Client: The target is adenosylcobinamide kinase from Clostridia: MGKSILITGGARSGKSRLAENFMKDLSGPVLYLATAKVCDDEMRLRVEKHRQSRPACWDTIEAYRGLGKIISEKGSDYKGILLDCITIMVTNLLFDFPEMQRDEFSSESVEKAEEAIMAEVKDLIDGIASSPATVIMVTNELGSGVVPEYPIARAFRDIAGRVNQYLASQVDEVYLTVCGLPLRLK

The starting nanobody, numbered sequentially, is: QVQLVESGGGLVQAGGSLRLSCAVSGRTRIPLAEGWFRQAPGKEREFVATILILLNEPLYADSVKGRFTISRDTAKNMVFLQMNSLKIEDTALYYCAVGLNLISDEPPLVEDVDYWGQGTQVTVSS

The predicted pose of the binder on its target:
């Protein structure tokens, strides 16, 4: 059974670099899972431009759904799988609900979206558990103290927070990056 | 469709302040990133500041950190850039920018911007 790792931190905190370093240390083939929504060649090019700092030899799959299935099917082909990132995965899953794209929405709509998102996350964990690969997931540390201005940002914070808590409870190791420095939490 | 109307540019002495505003209209969904880029004469358009809407987190270019503050007014669909301690090298055409999709939680590239404003000139004199 491969190791599972969750890395959390703020933007530009060093979480992507830590994830890349862990993957390089595995000394084997790596699959990069980009959770951006790619629906055309323009968006694929945008994703590629953001990917350019990564080793060219890593394979890439763009998907934000069915990640557990991808990991279970591909896990024997790779030493490591890097999922970048949970934040964007949750964002894309949430915005696949058209009502979440509006300025106003019901609490029932939020609950329905969260149920679907949590189902994807549980399937992800099941896929990881059935894979021999080391799987690293990158996510954002959700800030404390400041109440988000937008209803959608509040809904997102609550959902992503519960997703991150669930993931942290299920993985082998958890790291927080601050100022480019890792702190092991689990 | 989506329209971005900047205002607040002008001539200011070095060390002074300006506040840029951008009115965002015509959108069919909440943008995921809103921000500012600038283009100095003879240079490439460069990132200044963005706010990632779902993360409620501002990001700044190193050259403006501590001097510039991005903010927004959700009720009015306005984005602001407060520019303090202005330097001659801040002279540029400042563009409001909107991204509808999130590619990365890092500062956006020019290519990530879905809609641009026409720009507002900021000129800092010695």
């Amino acid at each position: 059974m491969g190791k599972s790792i969750l890395i959390t931190g703020g933007a530009r905190s060093g979480k992507s670099r830590l994830a890349e370093n862990f993957m390089k240390d595995l000394s084997g083939p790596v699959l990069y899972l980009a959770t951006a929504k790619v629906c055309d060649d323009e968006m694929r090019l945008r994703v590629e431009k953001h990917r350019q700092s990564r080793p060219a030899c890593w394979d890439t799959i763009e998907a934000y759904r069915g990640l557990g299935k991808i990991i279970s099917e591909k896990g024997s082909d790779y030493k490591g799988i890097l999922l970048d990132c949970i934040t964007i995965m949750v964002t894309n899953l949430l915005f696949d609900f058209p009502e979440m794209q509006r300025d106003e929405f019901s609490s029932e709509s939020v609950e329905k979206a969260e149920e679907a998102i949590m189902a994807e996350v549980k399937d992800l964990i099941d896929g990881i558990a059935s894979s021999p690969a080391t799987v690293i997931m990158v996510t954002n540390e959700l800030g404390s103290g400041v109440v988000p201005e937008y209803p959608i940002a509040r809904a997102f914070r609550d959902i992503a927070g519960r997703v991150n808590q669930y993931l942290a409870s299920q993985v082998d190791e958890v790291y927080l990056t601050v100022c480019g420095l890792p702190l092991r939490l689990k | 469709q989506v329209q971005l109307v900047e205002s607040g540019g002008g001539l200011v002495q070095a060390g002074g302040s300006l506040r840029l505003s951008c009115a965002v209209s015509g959108r069919t969904r909440i943008p995921l990133a809103e921000g500012w880029f600038r283009q100095a004469p003879g240079k490439e358009r460069e990132f200044v500041a963005t706010i990632l809407i779902l993360l409620n987190e501002p990001l700044y270019a190193d050259s403006v950190k501590g001097r510039f503050t991005i903010s927004r007014d959700t009720a009015k669909n306005m984005v602001f850039l407060q520019m303090n301690s202005l330097k001659i090298e801040d002279t540029a055409l400042y563009y409001c920018a909107v991204g509808l999709n999130l590619i990365s939680d890092e500062p956006p590239l020019v290519e990530d911007v879905d809609y641009w404003g026409q720009g507002t000139q900021v000129t800092v004199s010695s």

Consultant: All structures and outcomes here are predicted rather than measured, and real binding may differ.

Client: Binder R27 forms a salt bridge with target D103, I30 touches target Q101, Y150 and I152, and E57 grazes target A11. Does the binder attach better after R27N, I30V and E57L?

Consultant: Yes, it is predicted to attach better, so all three carry forward. V30 keeps its contacts, including a backbone hydrogen bond to target Q101, and adds F95 and D103. Valine may fit more snugly, though its effect isn't isolated. N27 loses the bridge; L57 still grazes.

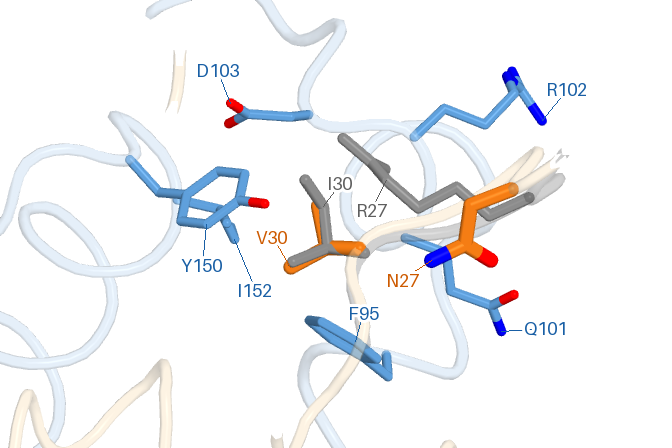
I30V and R27N (old side chains gray, new orange) with target F95, Q101 and D103 (blue). Throughout, dashed lines are the polar contacts of just the one model drawn; the discussion ignores those that don't recur across predictions.

Client: V30 holds that patch, and binder L109 rests against target K49 and H50. Would you keep V30Y with L109Y?

Consultant: Drop it; predicted binding suffers badly. The binder shifts, Y30 retains only target F95, and Y109 loses steady contact. Tyrosine may be too bulky at 30.

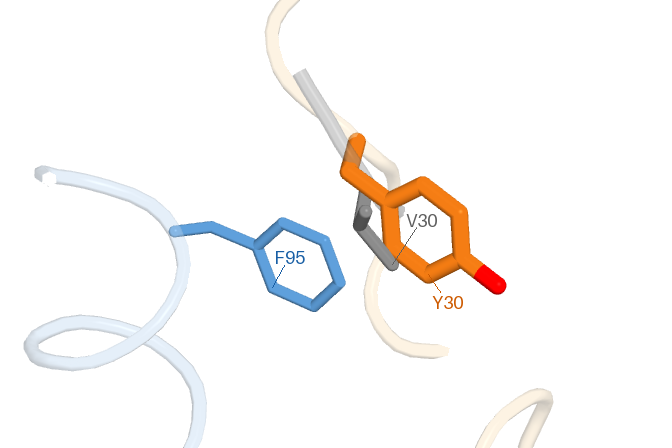
V30Y beside target F95, with the old binder overlaid on the new pose.

Client: Binder L55 touches target T87, L142 and F156; L102 touches target I88. Does L55T with L102F gain or lose affinity?

Consultant: It loses predicted affinity. T55 gives up target T87, while F102 adds target T87 and T91. The larger ring may not compensate for the shortened side chain.

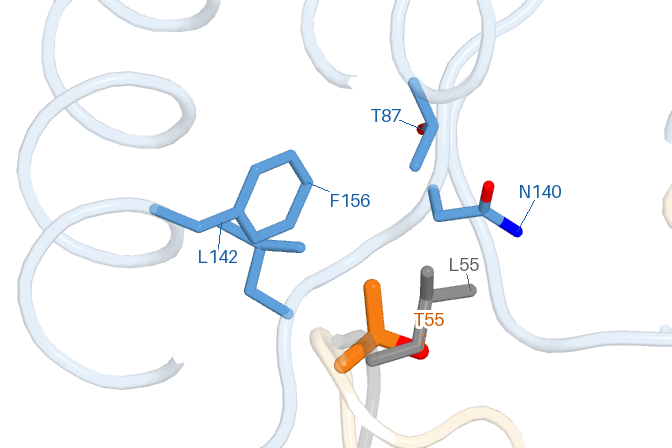
L55T with target T87, L142 and F156.

Client: Binder T28 grazes target R102, and D114 pairs with target R46. Any binding penalty from T28P with D114K?

Consultant: Yes, a large predicted penalty. Neither new residue holds a contact, and the binder moves. Charge reversal beside arginine is a plausible cause, as is proline constraining CDR1.

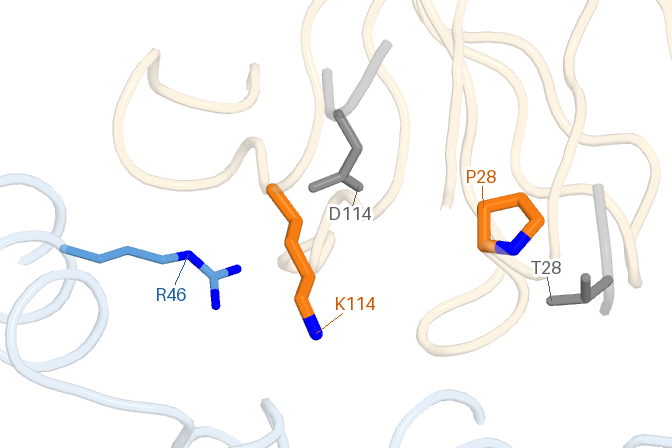
D114K and T28P with target R46.

Client: Binder L54 nestles among target T91, F95, I152, A153 and F156; N56 contacts target V146 and P148; S104 hydrogen-bonds to target H50. Do L54S, N56I and S104T improve affinity?

Consultant: No, computed affinity drops sharply. In a shifted pose, S54 loses its contacts, I56 touches target V146 and P148, and T104 grazes target A11 and R12. Vacating the hydrophobic patch probably hurts.

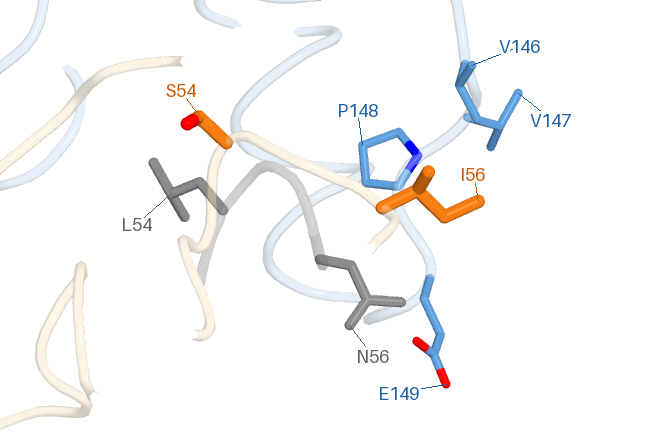
N56I and L54S with target V146 and P148, the old binder overlaid on the new pose.

Client: Binder R29 touches target Q101, L57 grazes target A11, and D105 bonds with target K15 and N140. How do R29G, L57Y and D105V fare?

Consultant: They probably fall far below the best design so far, with no reliable pose emerging. Removing the charge that pairs with target K15 may contribute.

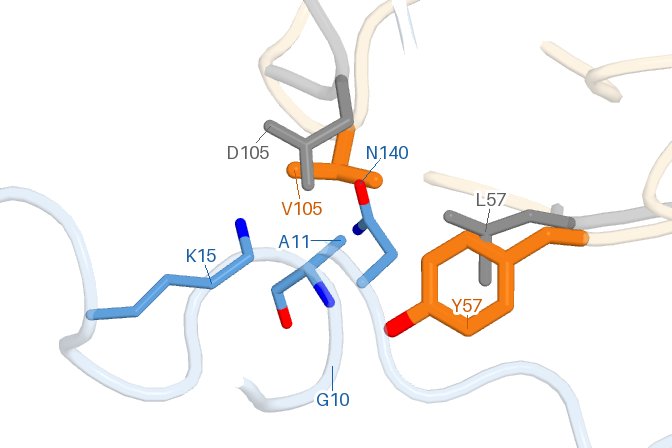
D105V and L57Y overlaid on the earlier pose, with target A11, K15 and N140.

Client: Binder V30 sits against target F95, Y150 and I152, N101 touches target M43, and V110 has no steady partner. Is attachment better after V30R, N101E and V110P?

Consultant: No, it is predicted to be weaker. The binder shifts: R30 trades target Y150 and D103 for hydrogen bonds to the target backbone, and E101 pairs with target K37. Position 30 again seems to prefer something compact.

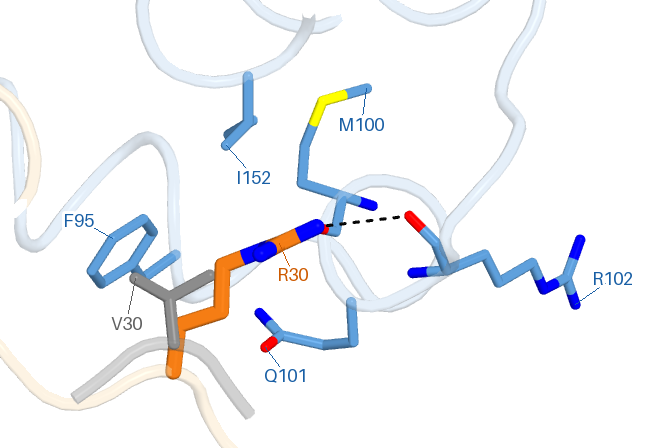
V30R with target F95, M100 and R102, the old binder overlaid on the new pose.

Client: Binder E106 has no steady partner, while D112 hydrogen-bonds to target R46 and H50. Keep or drop E106R with D112N?

Consultant: Drop it; expected binding suffers greatly, and its placement is uncertain. A less acidic CDR3 may suit this basic surface poorly.

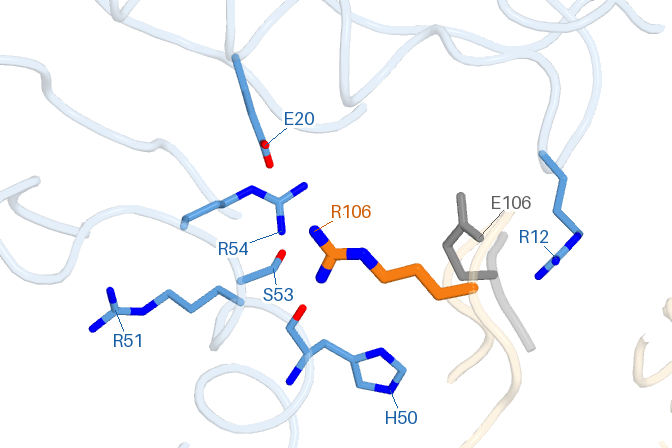
E106R overlaid on the earlier pose, with target R12, H50 and R54.

Client: Binder L54 fills the patch around target F95 and F156, and S104 bonds to target H50. Does L54V with S104D gain or lose affinity?

Consultant: It loses much of its predicted affinity. Without a dependable pose, I can only suggest that valine is too short or aspartate is poorly accommodated.

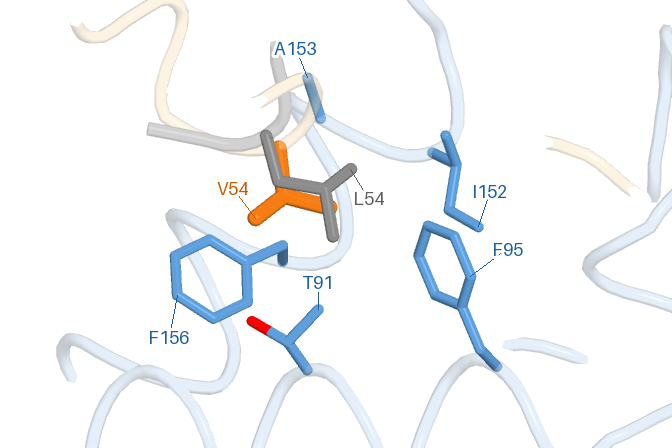
L54V with target F95, I152 and F156.

Client: Binder N101 touches target M43, and L109 lies against target K49 and H50. Any penalty from N101E with L109W?

Consultant: None; it's a predicted bonus, and both carry forward. Each keeps the same partners, so those contacts don't explain the gain. Tryptophan may cover more surface, and glutamate may complement nearby positive charge.

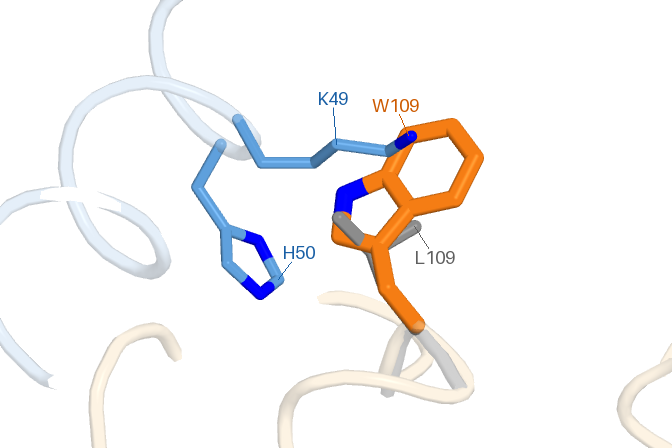
L109W with target K49 and H50.

Client: Binder T28 grazes target R102, I103 touches target R46, V47 and H50, and W109 covers target K49 and H50. Do T28D, I103N and W109Y improve affinity?

Consultant: No, modelled affinity drops steeply. D28 and Y109 retain their partners, but N103 only skims the target. Losing hydrophobic packing against that helix is a likely cause.

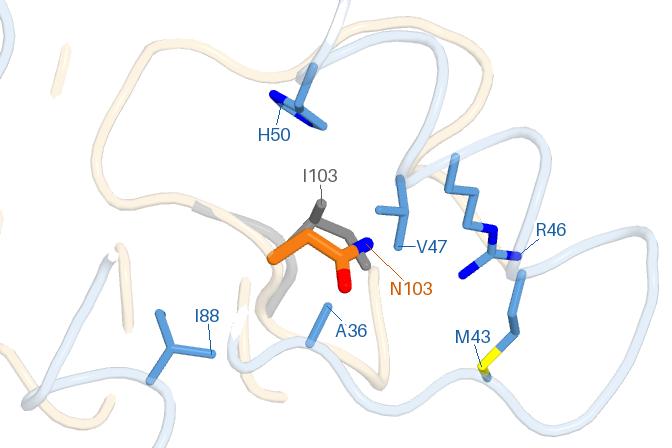
I103N with target R46, V47 and H50.

Client: Binder L55 touches target T87, L142 and F156, and L59 grazes target A11. Evaluate L55E with L59F.

Consultant: It probably underperforms the best design so far. E55 gains a backbone hydrogen bond to target G143 but loses T87 and L142. F59 meets target A11 and R12, while binder D62 loses its salt bridge to R12. Either loss could matter.

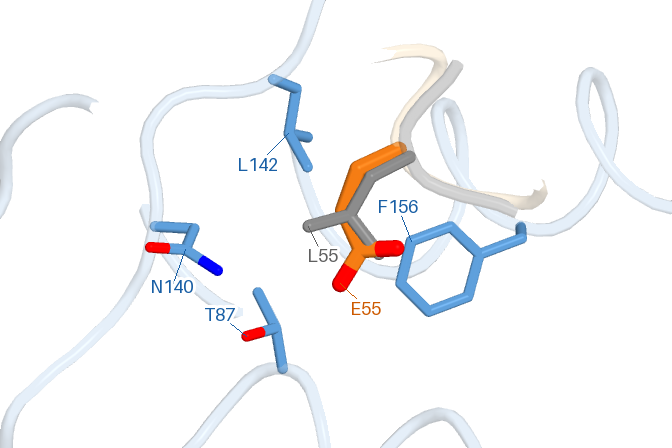
L55E with target T87, L142 and F156.

Client: Binder R29 touches target F95 and Q101, L55 reaches target T87, L142 and F156, and W109 covers target K49 and H50. Is attachment better after R29L, L55I and W109L?

Consultant: No, it is predicted to be much weaker. L29 loses target F95, I55 loses target T87, and L109 offers the same partners a smaller side chain. These packing losses may add up.

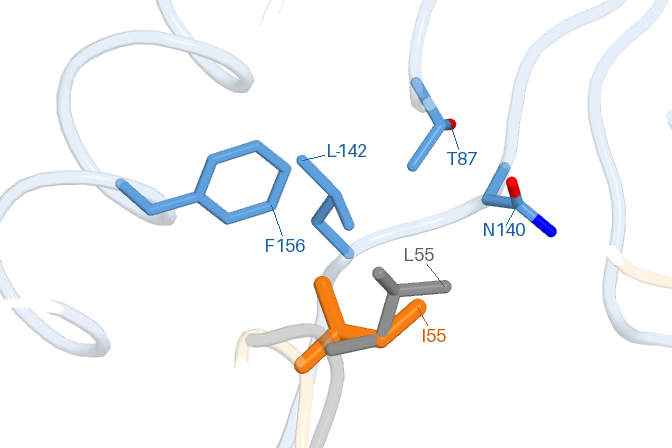
L55I with target T87, L142 and F156.

Client: Binder L32 touches target T91 and F95, L102 touches target I88, and D112 bonds to target R46 and H50. Would you keep L32Y, L102G and D112E?

Consultant: Drop them; computed binding suffers heavily. Y32 trades target F95 for I88, while G102 and E112 make only glancing contact. Glycine has no side chain to pack, and glutamate may be too long for aspartate's hydrogen bonds.

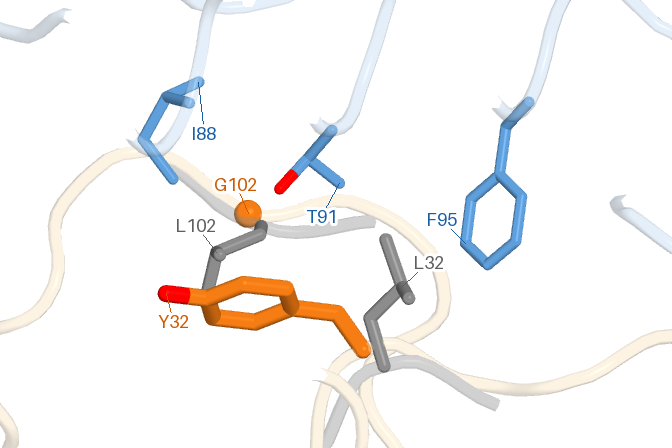
L32Y and L102G with target I88, T91 and F95.

Client: Binder L52 and G99 lack steady partners, and L55 touches target T87, L142 and F156. Do L52R, L55E and G99V gain or lose affinity?

Consultant: They gain predicted affinity and carry forward. E55 retains target T87 and F156 and hydrogen-bonds to N140 and the G143 backbone. R52 grazes target I88 and N140; V99 has no steady contact. Since L55E fares worse alongside L59F, context seems important, perhaps through loop shape.

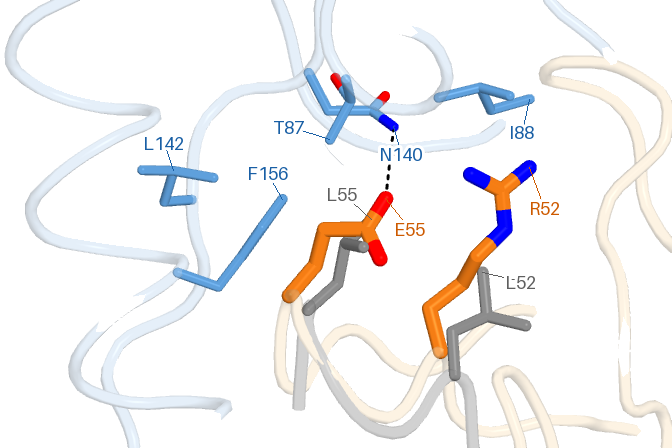
L55E and L52R with target T87, I88 and N140.

Client: Binder R52 and E55 sit by target N140, and L54 fills the patch around target F95. Any penalty from R52N, L54Q and E55G?

Consultant: Yes, a severe predicted penalty, with no trustworthy pose. CDR2 probably misses its hydrophobic anchor, its glutamate contacts, or both.

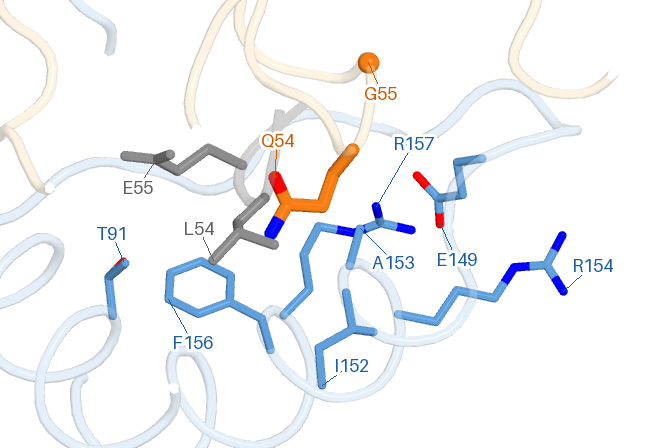
L54Q and E55G overlaid on the earlier pose, with target T91, I152 and F156.

Client: Binder I53 touches target Y150, and I103 touches target M43, V47 and H50. Does I53L with I103K improve affinity?

Consultant: No, expected affinity falls sharply. L53 keeps target Y150, but K103 loses target V47, and binder E55 loses its backbone bond. Lysine likely suits a hydrophobic spot near target R46 poorly.

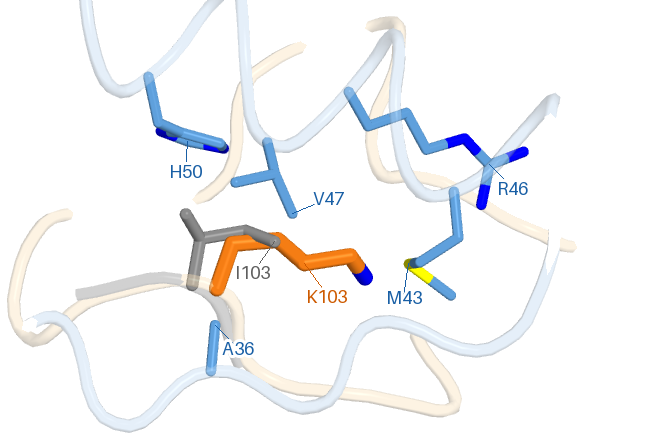
I103K with target M43, V47 and H50.

Client: Which design is best overall?

Consultant: The one combining R27N, I30V, L52R, L55E, E57L, G99V, N101E and L109W, predicted to bind far better than the start: QVQLVESGGGLVQAGGSLRLSCAVSGNTRVPLAEGWFRQAPGKEREFVATIRILENLPLYADSVKGRFTISRDTAKNMVFLQMNSLKIEDTALYYCAVVLELISDEPPWVEDVDYWGQGTQVTVSS

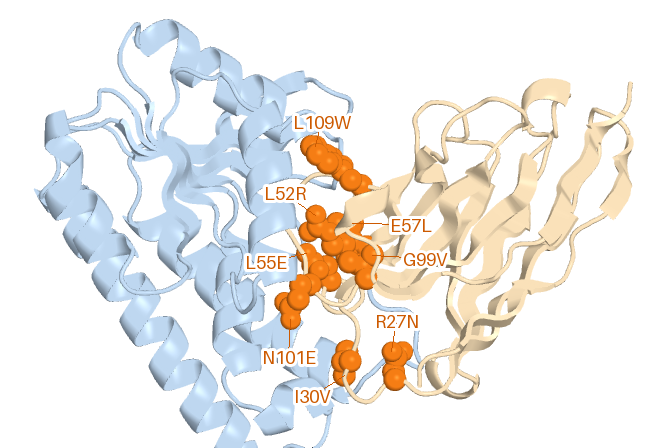
The final complex, with the target pale blue, the binder pale orange and the changed side chains as orange spheres.

Client: What does this target want from a binder?

Consultant: The replacements come in groups, so individual preferences are inferences. The predictions favor compact valine at binder 30 and leucine at 54 against the target patch around F95 and I152. In CDR3, they favor hydrophobic L102 on target I88, I103 on target M43 and V47, and broad W109 over target K49 and H50.

They also favor acidic partners for the target's basic and polar residues: binder D62 for R12, D105 for K15, D112 for H50 and D114 for R46. Glutamate at 55 is favored in the company of binder R52 and V99.

They argue against bulk at 30, shorter or polar residues at 54, glycine at 102, polar residues at 103, and stripping CDR3 of negative charge.